# Shaping a minibinder for a nucleotidyl transferase domain

The surface covered by this binder has a helical face and a neighbouring strand. The helix presents aliphatic and aromatic side chains among acidic ones, while the strand offers backbone groups and a mixture of polar and nonpolar residues. Both belong to the target, a polymerase nucleotidyl transferase domain-containing protein from Bacteroidota.

Target sequence: MKSIALFGSAAKGTVNTKSDFDLLVEFSSELEVLDYANNYFSLLDALEKILERKVDLVSVKSLKNPVLLEEINKYKVNLYAA

Starting minibinder, 78 residues: SRRVRRAVRRFRRMSRRTRRAIRMIARNVRRRRPRLPRTVRQGPLILIQIFEEAGGDAEELAEILLDEELFDEFADEL

This is the structural model for those sequences.
Amino acid sequence: MKSIALFGSAAKGTVNTKSDFDLLVEFSSELEVLDYANNYFSLLDALEKILERKVDLVSVKSLKNPVLLEEINKYKVNLYAA
Amino acid sequence: SRRVRRAVRRFRRMSRRTRRAIRMIARNVRRRRPRLPRTVRQGPLILIQIFEEAGGDAEELAEILLDEELFDEFADEL
């Protein structure tokens, strides 16, 4: 895992008890699709267990809209980066 | 449905590693259906990519995934 960051309402400080946590993850670009799938769902399961909340886990690989990516990058809160 | 049966037949001819991944993804998509990430629907996109790379019909699978009843039928046969 290259990085994980908080974005959305939680990153902007507007969290409420019913909101999903929005997390942006970046995996190695060299992962084959089967390894990527295993990593994505294993992480999603672990995060929901730890946080005890529903999580919207968005992968950088899947972001096709550069305007959306740029907006996320402006406000995200990095949690881990390798 | 004829689309589902055709997709299942293609699935059954795939490698053991590919079939296991498809089952895992389909189960996760089904379990989380109301709460899939709203900005990007990762599970269906990954499933389509794996299916196509293994020789399946991506457009056919996409049509199945858009219909909850067809998807449930497909997932039940995996």

A script chose the changes and applied each pair to the parent sequence, meaning the best binder up to that point. All structures and outcomes here were computed, with each predicted complex judged at its interface, and none was measured.

## The loop and its flanking helices

Binding was evaluated for L36N+P44K, which greatly helped predicted binding. The starting binder could not be placed reliably on the target, but this design could. N36, in the binder's loop, hydrogen-bonded to the backbone of target V55, something a leucine side chain cannot do. K44 in helix 3 found no lasting partner, though removing proline may have steadied that helix. Either could have mattered, and both entered the parent sequence.

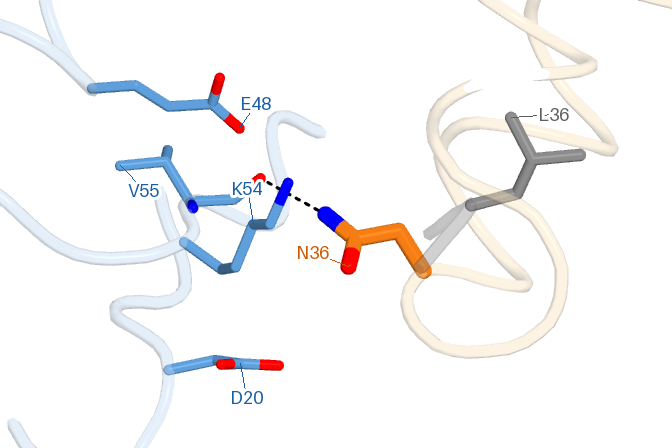
L36N near target E48, K54 and V55, with the old side chain gray, the new one orange and target residues blue. The close-ups each come from a single predicted structure, whose polar contacts are dashed; a bond that most other predictions lack is treated as absent in the text.

Next to be modelled was I25L+R41F, which appeared to impair binding. In binder helix 2, leucine lay against target A37 and F41 as isoleucine had, while binder position 41 made no consistent contact either way. The loop even gained contacts with target K54, so the contacts do not explain the decline.

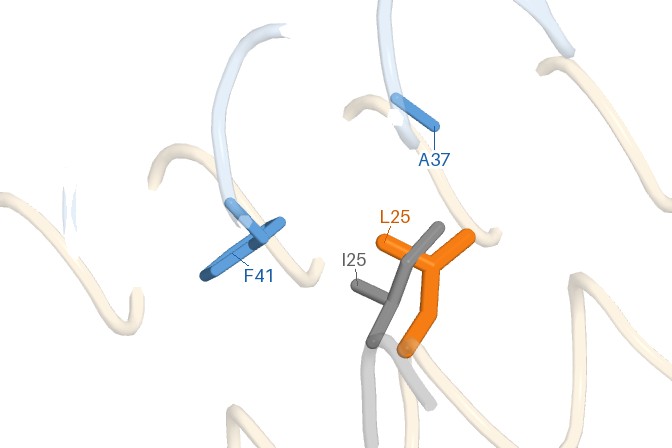
I25L beside target A37 and F41.

The binder was modified through G43R+Q49V, and its predicted affinity fell sharply. In helix 3, G43 had grazed target F41 and Q49 had rested on target V33, but now no reliable complex emerged. Arginine may have been too bulky for glycine's space.

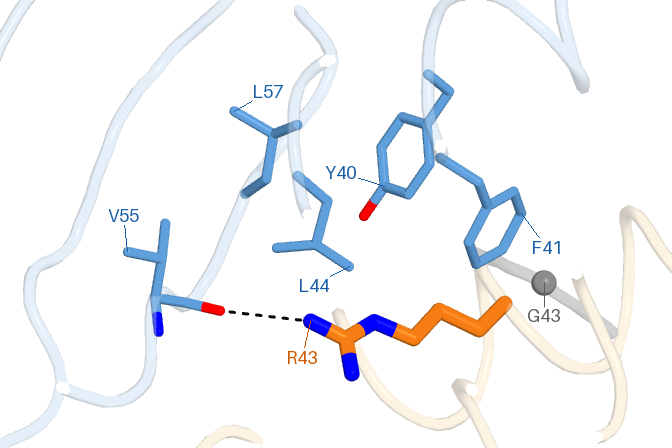
G43R with target Y40, F41 and L44.

R17K+M24L, both in helix 2, hurt computed binding. Binder position 17 traded target L34 and a salt bridge with D35 for a bridge with E32, while position 24 traded target F41 for A37. Despite some new contacts elsewhere, binder R31 and Q42 lost interactions, suggesting a less favourable seating.

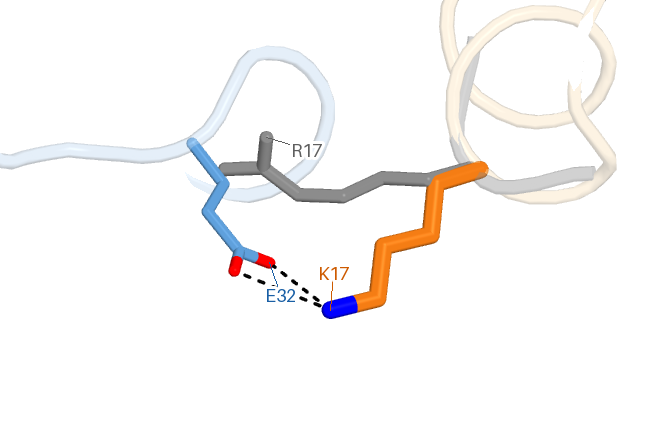
R17K near target E32, with the old binder laid onto the new pose.

When T18S+R35E was modelled, it appeared to weaken binding. Binder position 18 still only brushed target L34. The loop's new glutamate engaged target K54 more closely than arginine had, including a backbone hydrogen bond. Other contacts formed too, but binder Q42 lost its hydrogen bond to target Y36, which may have outweighed them.

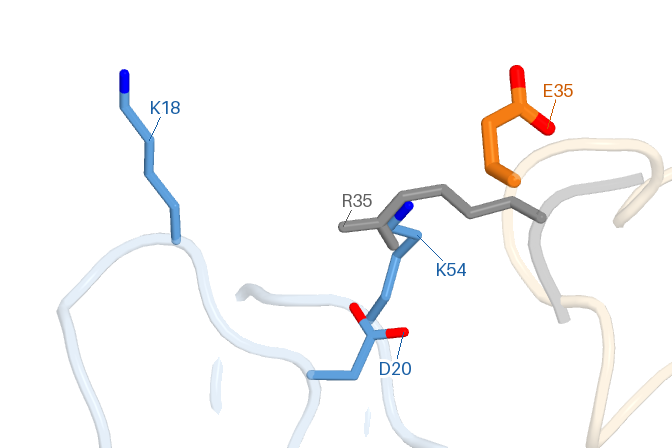
R35E with target K18, D20 and K54.

## Around the acidic end of the target helix

With I25F+R32Y, predicted affinity dropped steeply, and the binder's placement became uncertain. Its R32 had lain against target L44 and formed salt bridges with D45 and E48, which neutral tyrosine cannot reproduce. Phenylalanine may also have crowded the spot that isoleucine filled beside target A37 and F41.

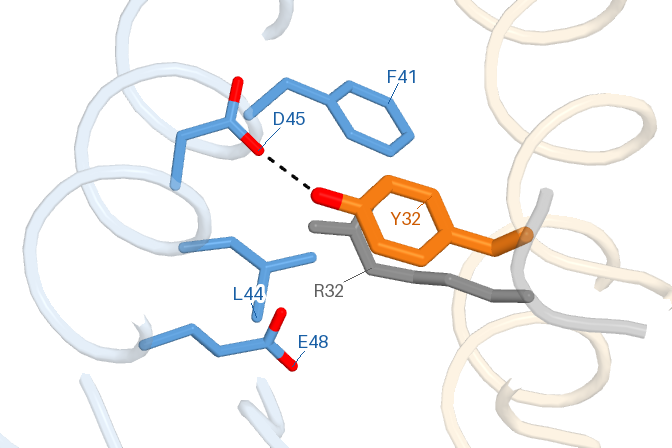
R32Y with target L44, D45 and E48.

Evaluation of N36D+Q49N predicted weaker binding. The binder's loop exchanged its hydrogen bond to target V55 for a salt bridge with K54, but aspartate also sat near target E48, where like charges probably repelled. Meanwhile, the shortened binder residue 49 scarcely reached target V33.

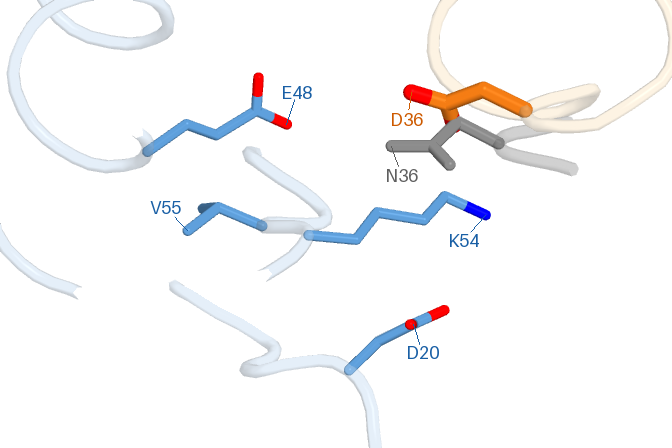
N36D among target E48, K54 and V55.

The model of R32M+I50P indicated severely impaired binding, with no dependable arrangement of the two chains. Methionine removed the charge that had paired with target D45 and E48. Proline replaced an isoleucine covering target V33 and L34, and may also have distorted helix 3.

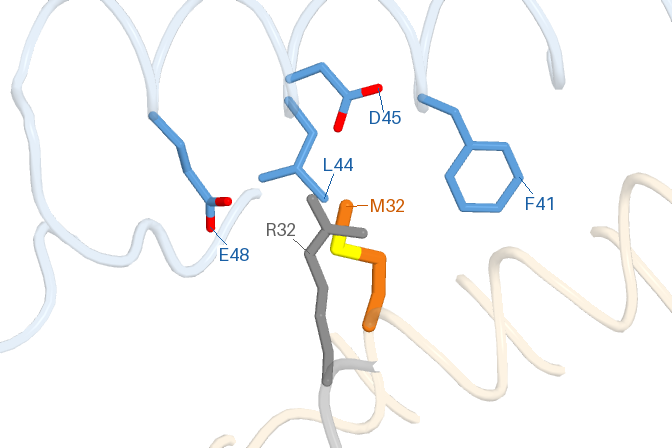
R32M beside target L44, D45 and E48.

## The aromatic residues and the strand

Through N28Q+Q42H, the binder's predicted affinity rose. The longer glutamine in helix 2 kept contact with target F41 and added a hydrogen bond to D45. In helix 3, histidine gave up a hydrogen bond to target S62 but kept the one to Y36, and nestled against both Y36 and Y40. Extra reach and ring packing plausibly offset the losses, which included binder R38's salt bridge with target D22. Both changes were carried forward.

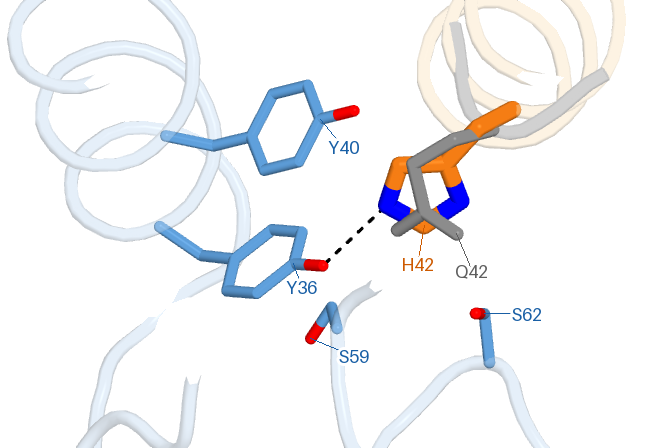
Q42H with target Y36, Y40 and S62.

Binding was then computed for H42R+Q49S, which hurt it. Arginine formed a salt bridge with target D56 but abandoned histidine's contacts with the two tyrosines. Serine hardly met target V33, where glutamine had made firm contact. The new charge pair apparently could not compensate.

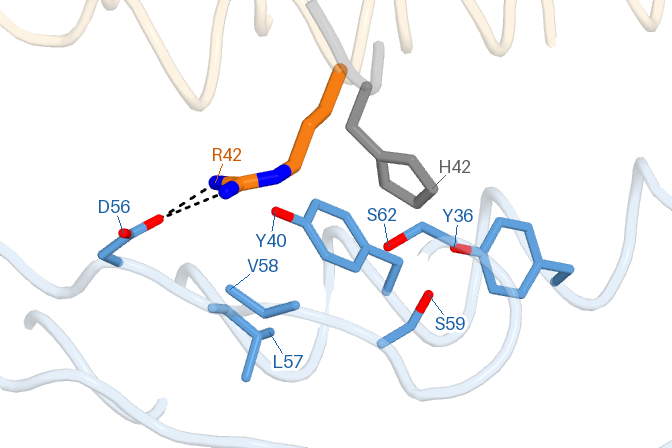
H42R with target Y36, Y40 and D56.

I25V+R38Y appeared to enhance binding in the model. Binder R38, in helix 3, had contacted target V58 and paired with D56. Tyrosine instead lay against target L57, V58 and S62, hydrogen-bonding to S62 and the backbone of S59. A nonpolar ring with a polar tip seems well suited to that mixed surface. The smaller binder V25 kept target F41 but released A37, which binder M24 and I46 picked up. This design became the parent sequence.

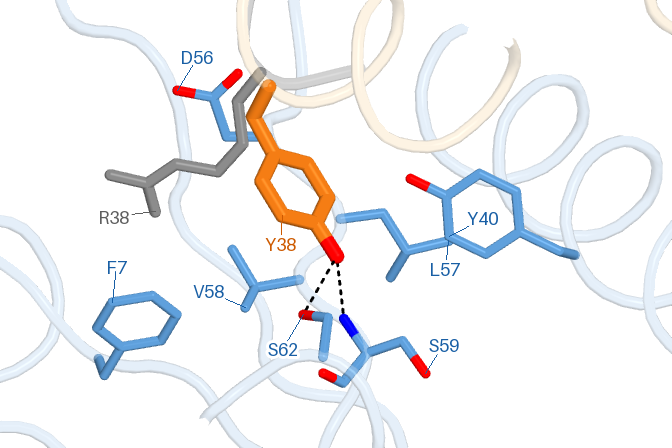
R38Y along target L57, V58, S59 and S62.

Modifying the binder through Y38R+E52A lowered its predicted affinity. Arginine recovered the salt bridge with target D56 at the expense of tyrosine's hydrogen bonds and broader packing. Binder position 52 had no regular partner before or after, making the loss of tyrosine the likelier cause.

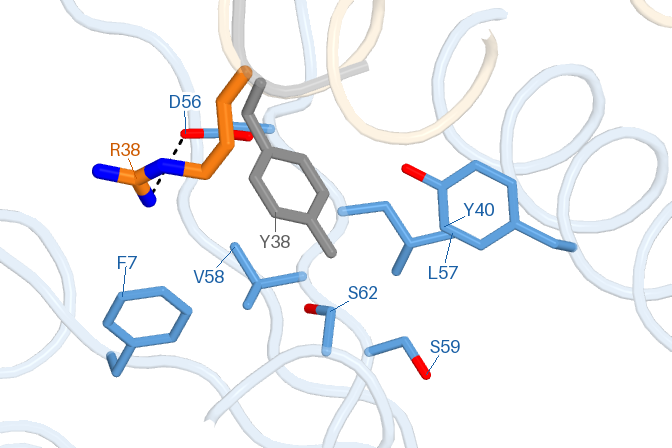
Y38R with target D56, V58 and S62.

H42V+Q49F badly hurt predicted binding, leaving no trustworthy docked structure. Valine offers neither the ring nor the hydrogen bonding that histidine had brought to target Y36. Phenylalanine may also have fitted poorly where glutamine met target V33, and the two effects cannot be separated.

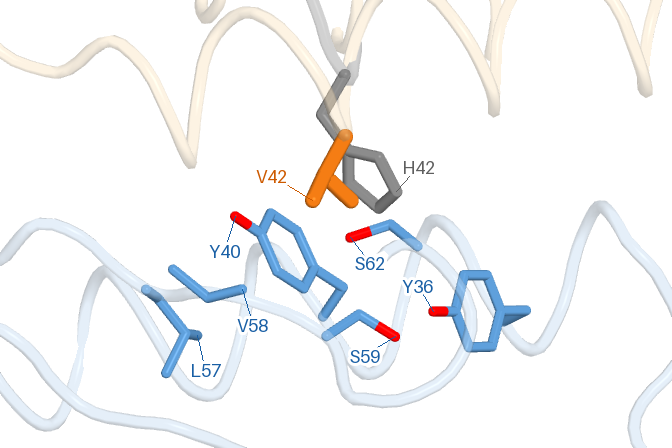
H42V near target Y36 and Y40.

## Across the helical face and strand

Modelling Q28R+T39I left binding apparently unaffected. Binder position 28 stayed against target F41 and turned its hydrogen bond with D45 into a salt bridge. In helix 3, isoleucine settled onto target L44, which threonine had only skimmed. These attractive-looking contacts brought no clear gain, and the parent sequence was retained.

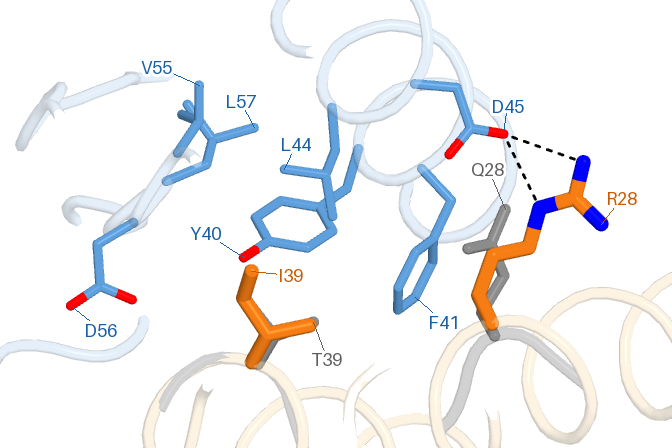
T39I and Q28R with target F41, L44 and D45.

With Q28R+Y38K, expected affinity fell a long way. Binder R28 again paired with target D45, while lysine paired with D56 and gave up tyrosine's contacts with target L57, V58, S59 and S62. Since Q28R had been tolerated in the previous design, suspicion falls on Y38K.

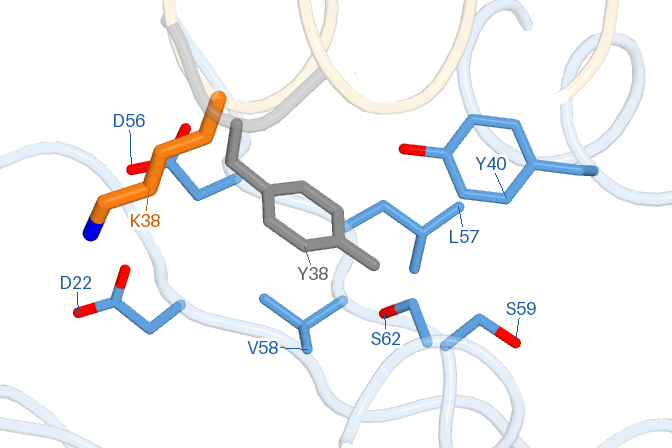
Y38K with target D56, L57, V58 and S62.

Binding was evaluated for I50L+E53Q, which was predicted neither to help nor to hurt appreciably. In helix 3, position 50 still covered target V33 and L34, and position 53 still met V33, although binder M24 lost target A37. Similar side chains seemed to do similar work here, and neither change was kept.

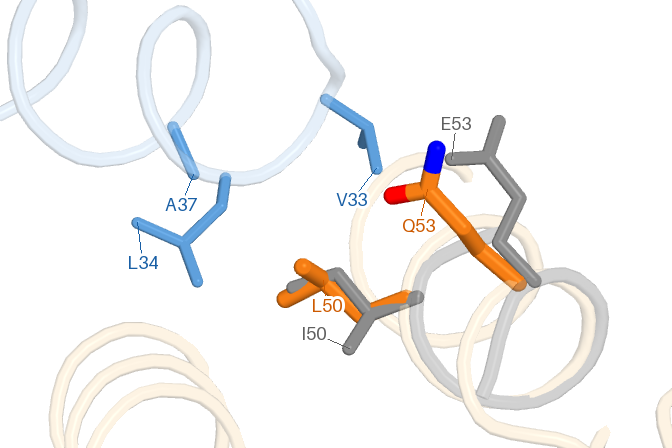
I50L and E53Q beside target V33 and L34.

The modelled pair Q28R+Y38R appeared to impair binding. The arginines formed salt bridges with target D45 and D56, but tyrosine's hydrogen bonds again disappeared. The decline was milder than for the otherwise identical lysine design, perhaps because arginine retained contact with target V58.

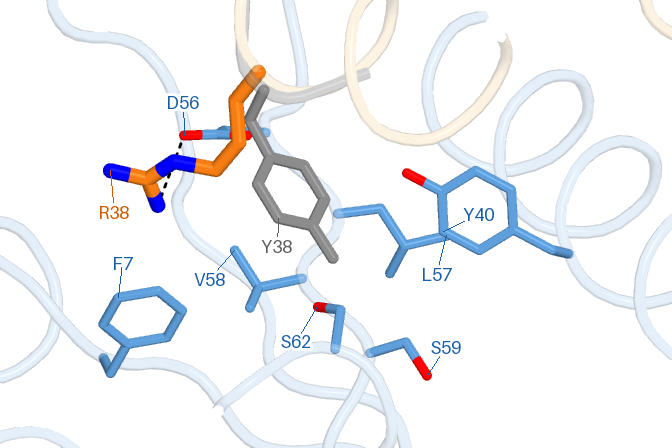
Y38R near target D56, V58 and S59.

Under R32K+E53F, predicted affinity held about steady. Lysine kept the salt bridge with target E48 but lost D45 and L44, while phenylalanine extended position 53's contact from target V33 to L34. Binder M24 lost target A37, and binder Q49 lost target V33. Gains and losses may have cancelled, and the parent sequence stayed in place.

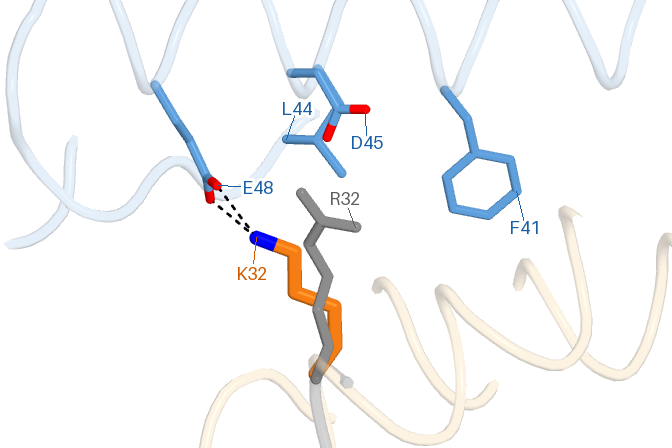
R32K with target L44, D45 and E48.

## The interface as a whole

The best design combined I25V+N28Q+L36N+R38Y+Q42H+P44K. It was predicted to bind far better than the starting binder, with a confidently modelled interface.

Final sequence: SRRVRRAVRRFRRMSRRTRRAIRMVARQVRRRRPRNPYTVRHGKLILIQIFEEAGGDAEELAEILLDEELFDEFADEL

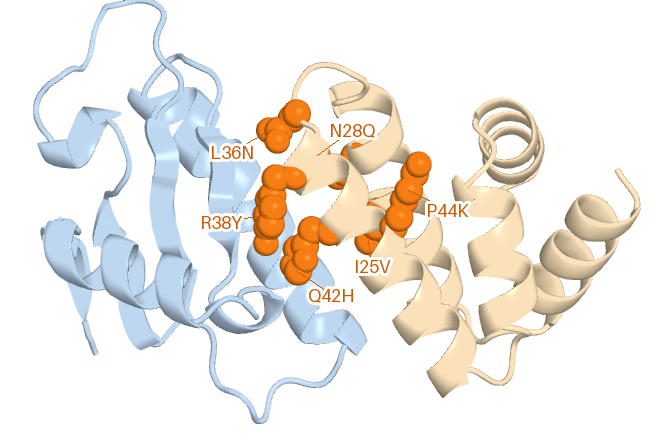
The final complex, with the target pale blue, the binder pale orange and side chains that differ from the start as orange spheres.

Because changes came in pairs, preferences at single positions remain mostly inferences. Along helix 2, the predictions favoured positive or hydrogen-bonding side chains facing the target's acids: binder R17 at D35, Q28 and R31 at D45, and R32 at D45 and E48. Between these, nonpolar binder M24 and V25 covered target F41. Binder N36 and K44 arrived together with the first reliable complex, although neither was among the final interface contacts.

Along helix 3, the predictions favoured rings that can hydrogen-bond, with binder Y38 on the target strand and H42 against target Y36 and Y40. Binder I46, Q49, I50 and E53 supplied aliphatic or long polar side chains for the patch formed by target V33, L34, Y36 and A37.

The models argued against shortening binder residue 49, removing the positive charge at 32, adding bulk at 25 or 43, or putting proline in helix 3. Most consistently, designs that traded the ring at 38 or 42 for a salt bridge with target D56 were predicted to bind less well.